Interviewer: The target is a TerB family tellurite resistance protein from Gammaproteobacteria.

Target sequence: MLSRIRDFIAASLAPGEAPAHSAHGRHLAAAALLIEVARADYRHDPREQVTMREMLHRCFGLSHEELDTLLALAEAEAHEATSSYAFTRVINEEFTDAEKSALLRSMWQVAYADGDVDRYEEHLIRKIAALIYVPHSEFIRTKLEAGAAAQRS

Starting minibinder: SDLERAGAIAEEKVAEVVRLVREGRISKLEGLYLAIVFPFKEVELRKAFERGDDEEVERLVREMREDIRKMAAQ

Predicted complex (target, then binder):
């Protein structure tokens, strides 16, 4: 169980504050999801981990300590062959199906922004879709819609 | 509906992010991070619309604009 990441996020917020209801909490939760989904790739290429860490620090004010803690917890999860549900639990409890589909659509639209989706981007979006229980048919539909929209521009 | 209004605001912000990625002003990874963060604000926008809390709607839209600005200021 990945309660350690959830406990860390909760300890980083005001007492009783839900992650979805503060800007810092939302940034922590999104960072945790991105790191958890991509953690296998970080073990293979440490330079990509440094790049992501610096982006999250620079753009969203996540401290180096917070990021180091999240990265260490995700690494421990990879070695234990477990998965984290802390961030996806919030999505699964708070989002409508339409909002989950909009999340995937937005990710696809960004991925298609330069005309092509690479293997890493598709893998990330697929892992997120599985964790938030979006049906495969909807995953395909949102991809096709975003790809078609990118071609019409 | 309140879902449609919240969705329209989020779609507008995502379109801005896509434009910035296309123009090379932010990376695709940076754009994907914003695409993950914005749905949380969309949910809060829906709740604020349901309550008629116009001040909260304005605050959330301002936060989304600031998120984009900070990412693009690099």
């Amino acid at each position: 169980m990945l309660s350690r990441i959830r406990d860390f996020i909760a300890a980083s917020l005001a007492p009783g504050e839900a992650p979805a209801h503060s800007a810092h909490g939302r940034h922590l939760a999104a960072a945790a999801l991105l790191i958890e989904v991509a953690r296998a790739d970080y073990r293979h290429d440490p330079r990509e981990q440094v790049t992501m860490r610096e982006m999250l620090h620079r753009c969203f004010g996540l401290s180096h300590e917070e990021l180091d803690t999240l990265l260490a917890l995700a690494e421990a999860e990879a070695h234990e062959a477990t998965s984290s549900y802390a961030f996806t639990r919030v999505i699964n409890e708070e989002f409508t199906d339409a909002e989950k589909s909009a999340l995937l659509r937005s990710m696809w639209q960004v991925a298609y922004a330069d005309g092509d989706v690479d293997r890493y981007e598709e893998h990330l979006i697929r892992k997120i879709a599985a964790l938030i229980y979006v049906p495969h048919s909807e995953f395909i539909r949102t991809k096709l819609e975003a790809g078609a929209a990118a071609q019409r521009s | 509906s309140d879902l449609e209004r919240a969705g329209a605001i989020a779609e507008e912000k995502v379109a801005e992010v896509v434009r910035l990625v296309r123009e090379g002003r932010i990376s695709k990874l940076e754009g994907l991070y914003l695409a993950i963060v914005f749905p949380f604000k969309e949910v809060e926008l829906r709740k604020a619309f349901e309550r008629g809390d116009d001040e909260e709607v304005e605050r959330l839209v301002r936060e989304m604009r600031e998120d984009i600005r900070k990412m693009a200021a690099q």

All structures and binding changes here are computed predictions, not measurements.

The first mutant is K28M, in binder helix 2. Lys28 forms salt bridges with target Asp114 and Glu121 and hydrogen bonds to the backbone of Ala111 and Asp116. What does methionine do?

Designer: Predicted binding is far weaker, and no reliable bound arrangement emerges. Methionine cannot make those polar links, though that alone does not show they are essential. The starting design remains the current lead.

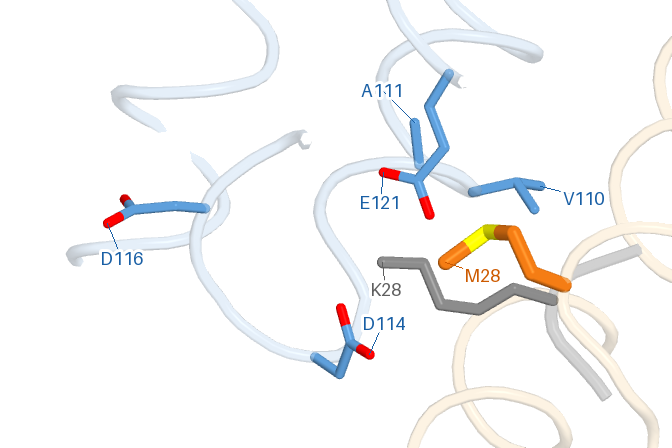
K28M beside target Ala111, Asp114, Asp116 and Glu121, with the old side chain gray, the new one orange and target residues blue. Dashes in these pictures mark polar contacts in a single prediction; the description keeps to bonds found in a majority of the models.

Interviewer: In the same helix, binder Leu34 rests against target Phe60. How does L34V fare?

Designer: It ranks lower. Valine only grazes target Cys59, and binder Tyr33 loses target Ala30 and Phe60. Despite new contacts elsewhere, the shorter side chain probably leaves this hydrophobic patch less well covered.

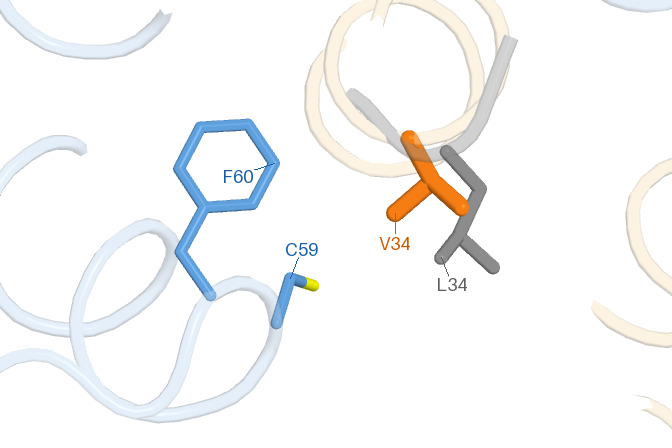
L34V with target Cys59 and Phe60.

Interviewer: Val14, in binder helix 1, touches target Ser106. What about V14L?

Designer: That substitution is expected to reduce affinity. Leucine reaches target Gln109 as well as Ser106, but binder Leu3 loses target Glu99. The extra bulk may nudge helix 1 out of position in this design.

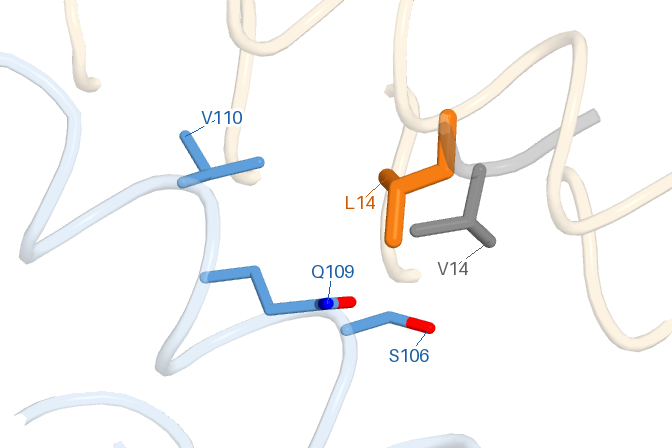
V14L near target Ser106, Gln109 and Val110.

Interviewer: Back in helix 2, binder Leu32 sits against target Met107 and Val110. What happens with L32V?

Designer: It is far inferior by the score. Valine keeps both partners, but neighboring contacts shift: binder Leu29 loses target Met52, and binder Glu30 loses target Met55. A shorter, beta-branched residue may fill the space poorly and suit the helix less well.

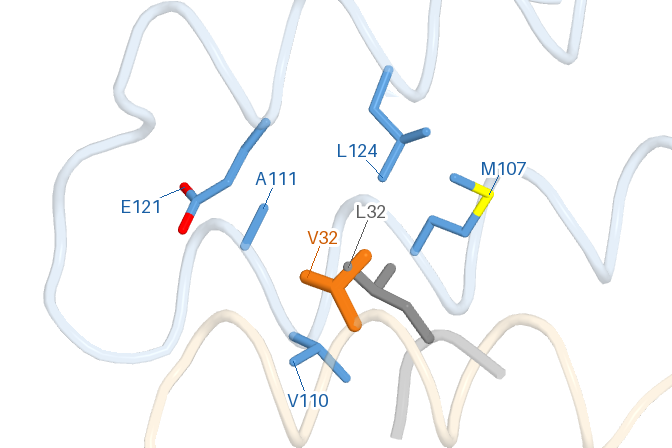
L32V among target Met107, Val110 and Leu124.

Interviewer: Farther along that helix, binder Arg46 makes a salt bridge with target Glu99. How does R46L compare?

Designer: It ranks much lower, and its placement on the target is uncertain. Leucine cannot pair with glutamate, so the likely cost is an acidic patch left without its positive partner.

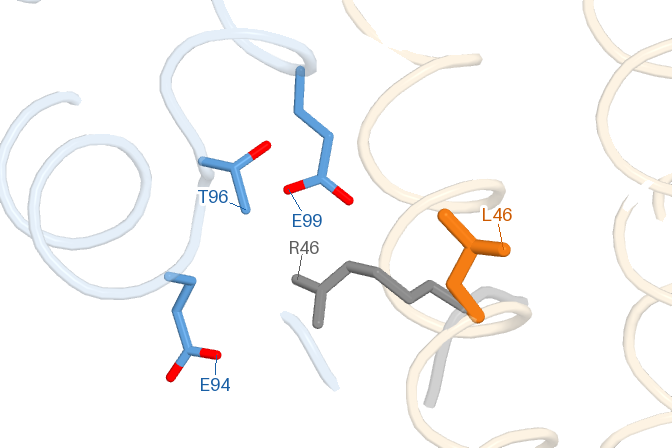
R46L laid onto the earlier design's pose, beside target Glu94, Thr96 and Glu99.

Interviewer: L32P returns to the binder leucine that meets target Met107 and Val110. What is the prediction?

Designer: Predicted binding is much weaker, with no dependable model of the complex. Proline lacks a backbone hydrogen bond donor and may distort the helix. Like valine, it also lacks leucine's reach.

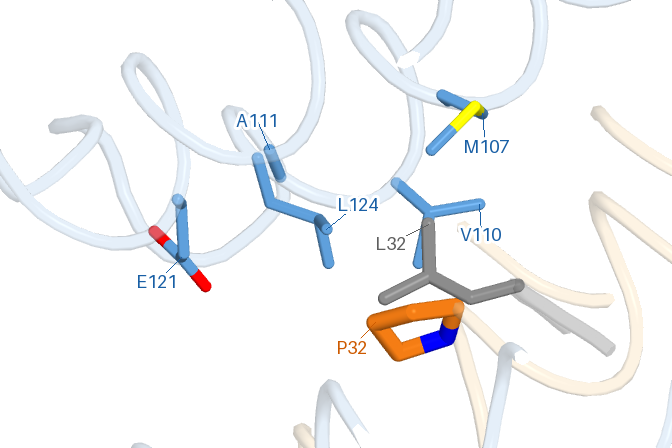
L32P with target Met107, Val110 and Leu124.

Interviewer: A turn away, binder Ala35 lies against target Ser106 and Met107. And A35K?

Designer: This is expected to reduce affinity sharply. The mutant cannot be placed with confidence, so its contacts are unknown. A long, charged side chain plausibly has no room where a methyl group fits.

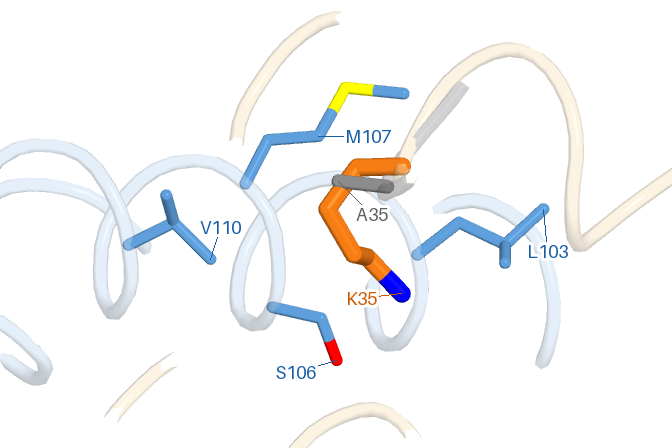
A35K near target Leu103, Ser106 and Met107.

Interviewer: Lys41, also in binder helix 2, has no consistent contact with the target. What does K41Y do?

Designer: It ranks higher than the starting design and becomes the current lead. Tyrosine lies against target Arg26, probably helping because an aromatic ring offers arginine a broad, flat surface. Binder Ile36 also gains target Ile128, and binder Arg46 hydrogen bonds to the backbone of target Glu94, though some packing on target Phe95 and Glu99 is lost.

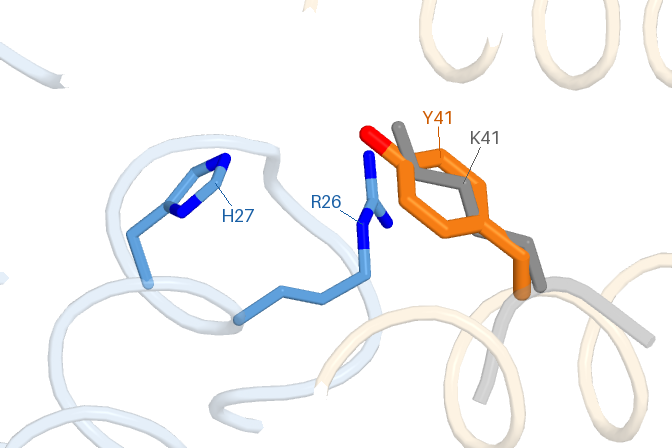
K41Y beside target Arg26 and His27.

Interviewer: With Tyr41 carried forward, neighboring binder Phe40 touches target Arg26, Ala29 and Phe87. How does F40Y do?

Designer: The ranking is about the same, so phenylalanine stays. Tyrosine keeps target Arg26 and Ala29 and hydrogen bonds to the Phe87 backbone. Losses elsewhere, including the salt bridge from binder Lys47 to target Glu94, may offset that bond.

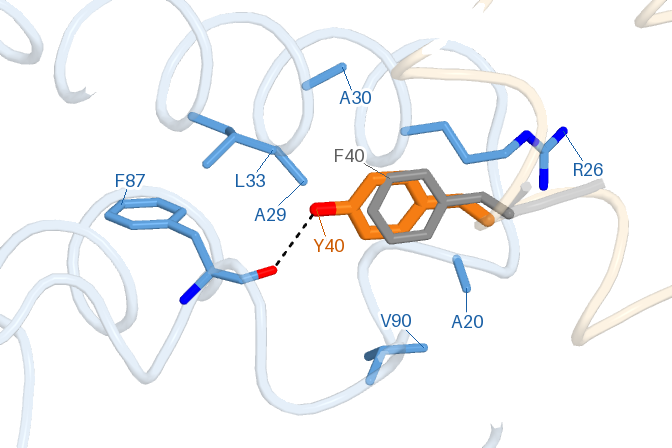
F40Y among target Arg26, Ala29 and Phe87.

Interviewer: Binder Glu42, in helix 2, sits near another negative charge, target Glu99. What follows from E42W?

Designer: Predicted binding hardly changes, and the substitution is not kept. Tryptophan removes the like-charge pairing and contacts target Phe95 and Glu99. However, salt bridges to target Arg58 and Glu94 disappear, perhaps cancelling any benefit.

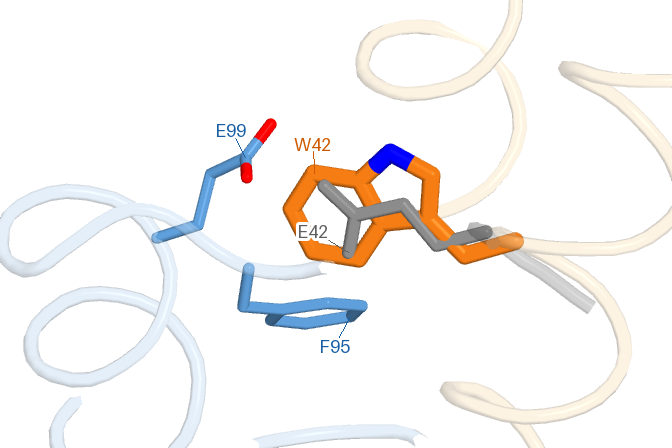
E42W with target Phe95 and Glu99.

Interviewer: In the middle of that helix, binder Ile36 meets target Ala30 and Ile128. What about I36L?

Designer: It is roughly level with the current lead, which stays. Leucine keeps those partners and adds target Leu33 and Leu34, while binder Glu30 loses target Met55. This hydrophobic pocket seems to accept either shape.

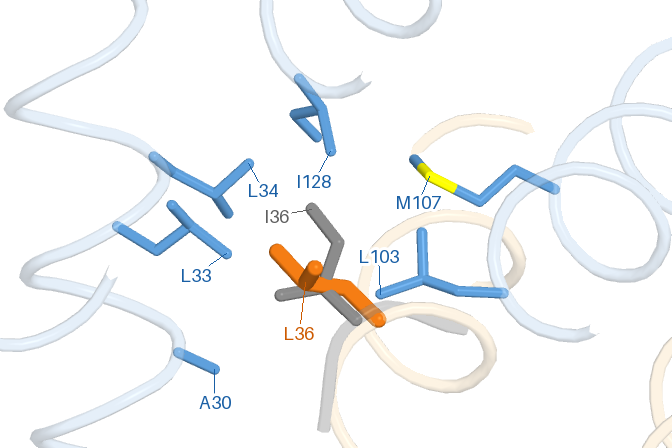
I36L among target Ala30, Leu33, Leu34 and Ile128.

Interviewer: Binder Pro39, within helix 2, contacts target Phe95 and Leu103. How does P39A compare?

Designer: It is far superior by the score and joins K41Y in the current lead. Alanine touches the same residues, while binder Phe40 gains target Ile91 and Phe95. The likely explanation is the backbone: alanine can make the helical hydrogen bond that proline cannot, which may seat its neighbors better.

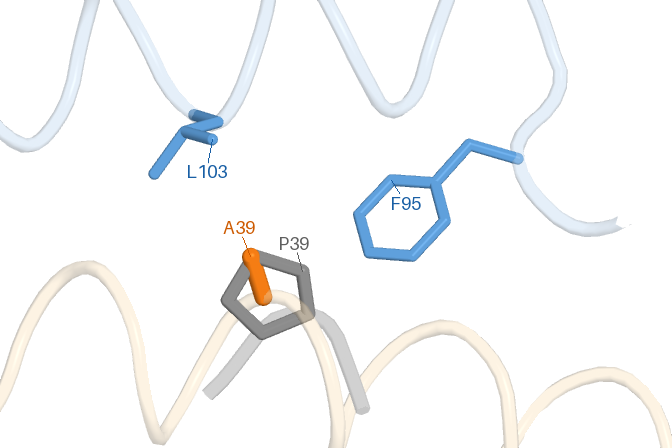
P39A beside target Phe95 and Leu103.

Interviewer: V14L now comes up on this background, where binder Val14 still touches target Ser106. What happens here?

Designer: Expected affinity is essentially unchanged, and valine stays. Leucine again contacts target Ser106 and Gln109, but this time binder Leu3 holds on to target Glu99. That may explain why the earlier penalty is absent.

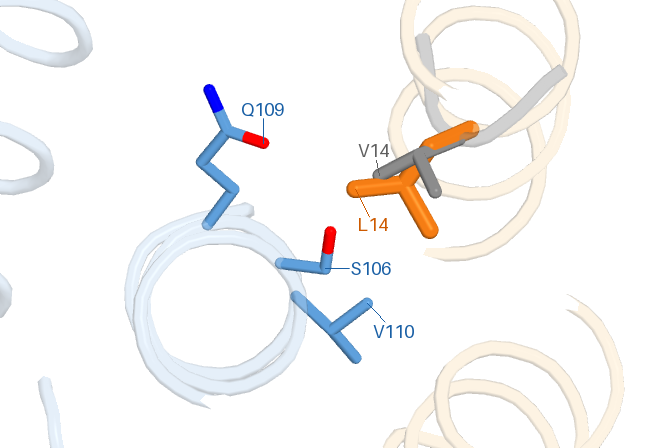
V14L with target Ser106, Gln109 and Val110.

Interviewer: In binder helix 3, Lys70 leans on target Phe60. What does K70Q do?

Designer: It ranks about equally and is not carried forward. Glutamine only brushes Phe60, which suggests that the lysine's contact contributes little.

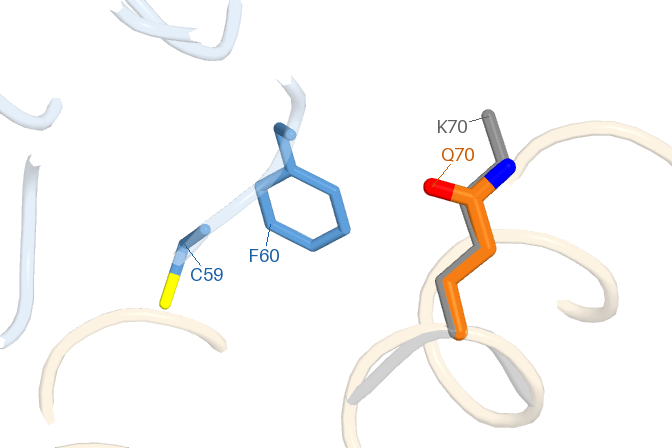
K70Q near target Cys59 and Phe60.

Interviewer: K28E reverses the charge of the binder lysine that pairs with target Asp114 and Glu121. How does it fare?

Designer: Predicted binding is about the same, so the current lead keeps lysine. Glutamate lies against target Asp114 and Glu121 and near Asp118, all negatively charged, so the contacts do not explain this tolerance. Lysine's salt bridges appear dispensable here. K28M belongs to the starting background, which may be more fragile, but the comparison cannot separate background from side chain.

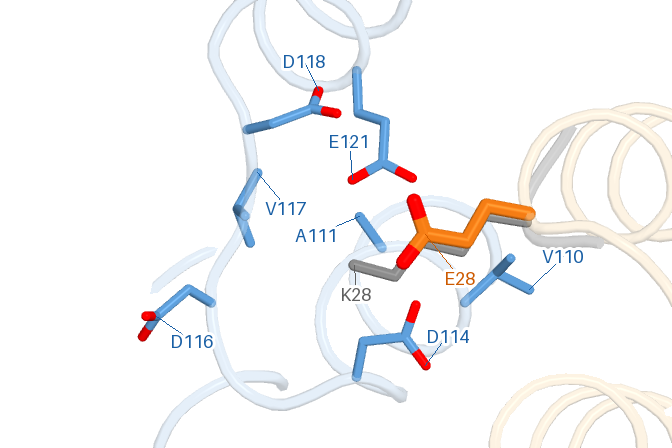
K28E among target Asp114, Asp118 and Glu121.

Interviewer: Binder Tyr33, in helix 2, hydrogen bonds to the backbone of target His27 and touches Ala30, Ala31, Leu34, Met55, Leu56 and Phe60. What about Y33I?

Designer: The score barely distinguishes them, and tyrosine stays. Isoleucine loses the hydrogen bond but retains target Leu34, Met55, Leu56 and Phe60, while binder Val37 gains Phe60. Hydrophobic filling seems to matter more here than the hydroxyl.

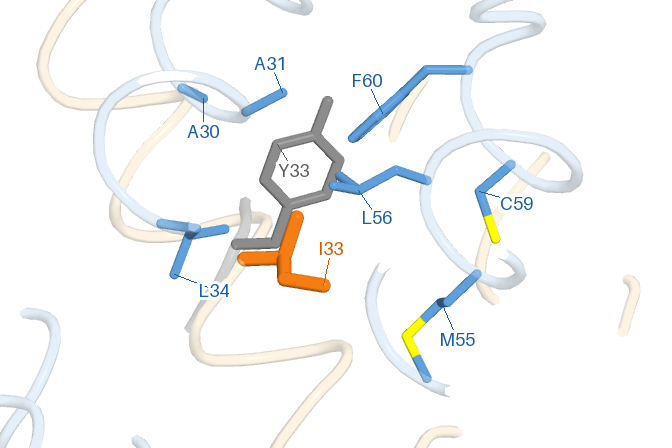
Y33I among target Leu34, Met55, Leu56 and Phe60.

Interviewer: Which design is best overall?

Designer: The one carrying K41Y and P39A. It ranks far higher than the start and has a confidently predicted interface.

Final sequence: SDLERAGAIAEEKVAEVVRLVREGRISKLEGLYLAIVFAFYEVELRKAFERGDDEEVERLVREMREDIRKMAAQ

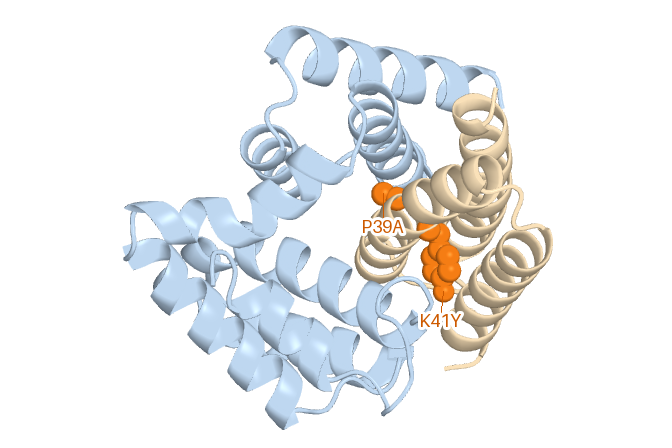
The whole final complex, with the target pale blue, the binder pale orange and the K41Y and P39A side chains as orange spheres.

Interviewer: What does this target want from a binder?

Designer: The predictions favor an uninterrupted helix 2 with a hydrophobic face. That means leucine at binder position 32 against target Met107 and Val110, small alanine at 35 against Ser106 and Met107, and alanine at 39 against Phe95 and Leu103. Binder position 34 prefers leucine to valine beside target Phe60. There is more freedom at binder positions 33 (tyrosine or isoleucine), 36 (isoleucine or leucine) and 40 (phenylalanine or tyrosine).

Around that face, they favor binder Tyr41 against target Arg26 and binder Arg46 paired with target Glu99. Binder position 28 accepts either charge in the final design, although methionine ranks far lower in the starting one.

They argue against proline at binder positions 32 and 39, valine at 32 and 34, lysine at 35 and leucine at 46. Extra contacts alone, as at 14, 36 and 42, bring no predicted gain in affinity.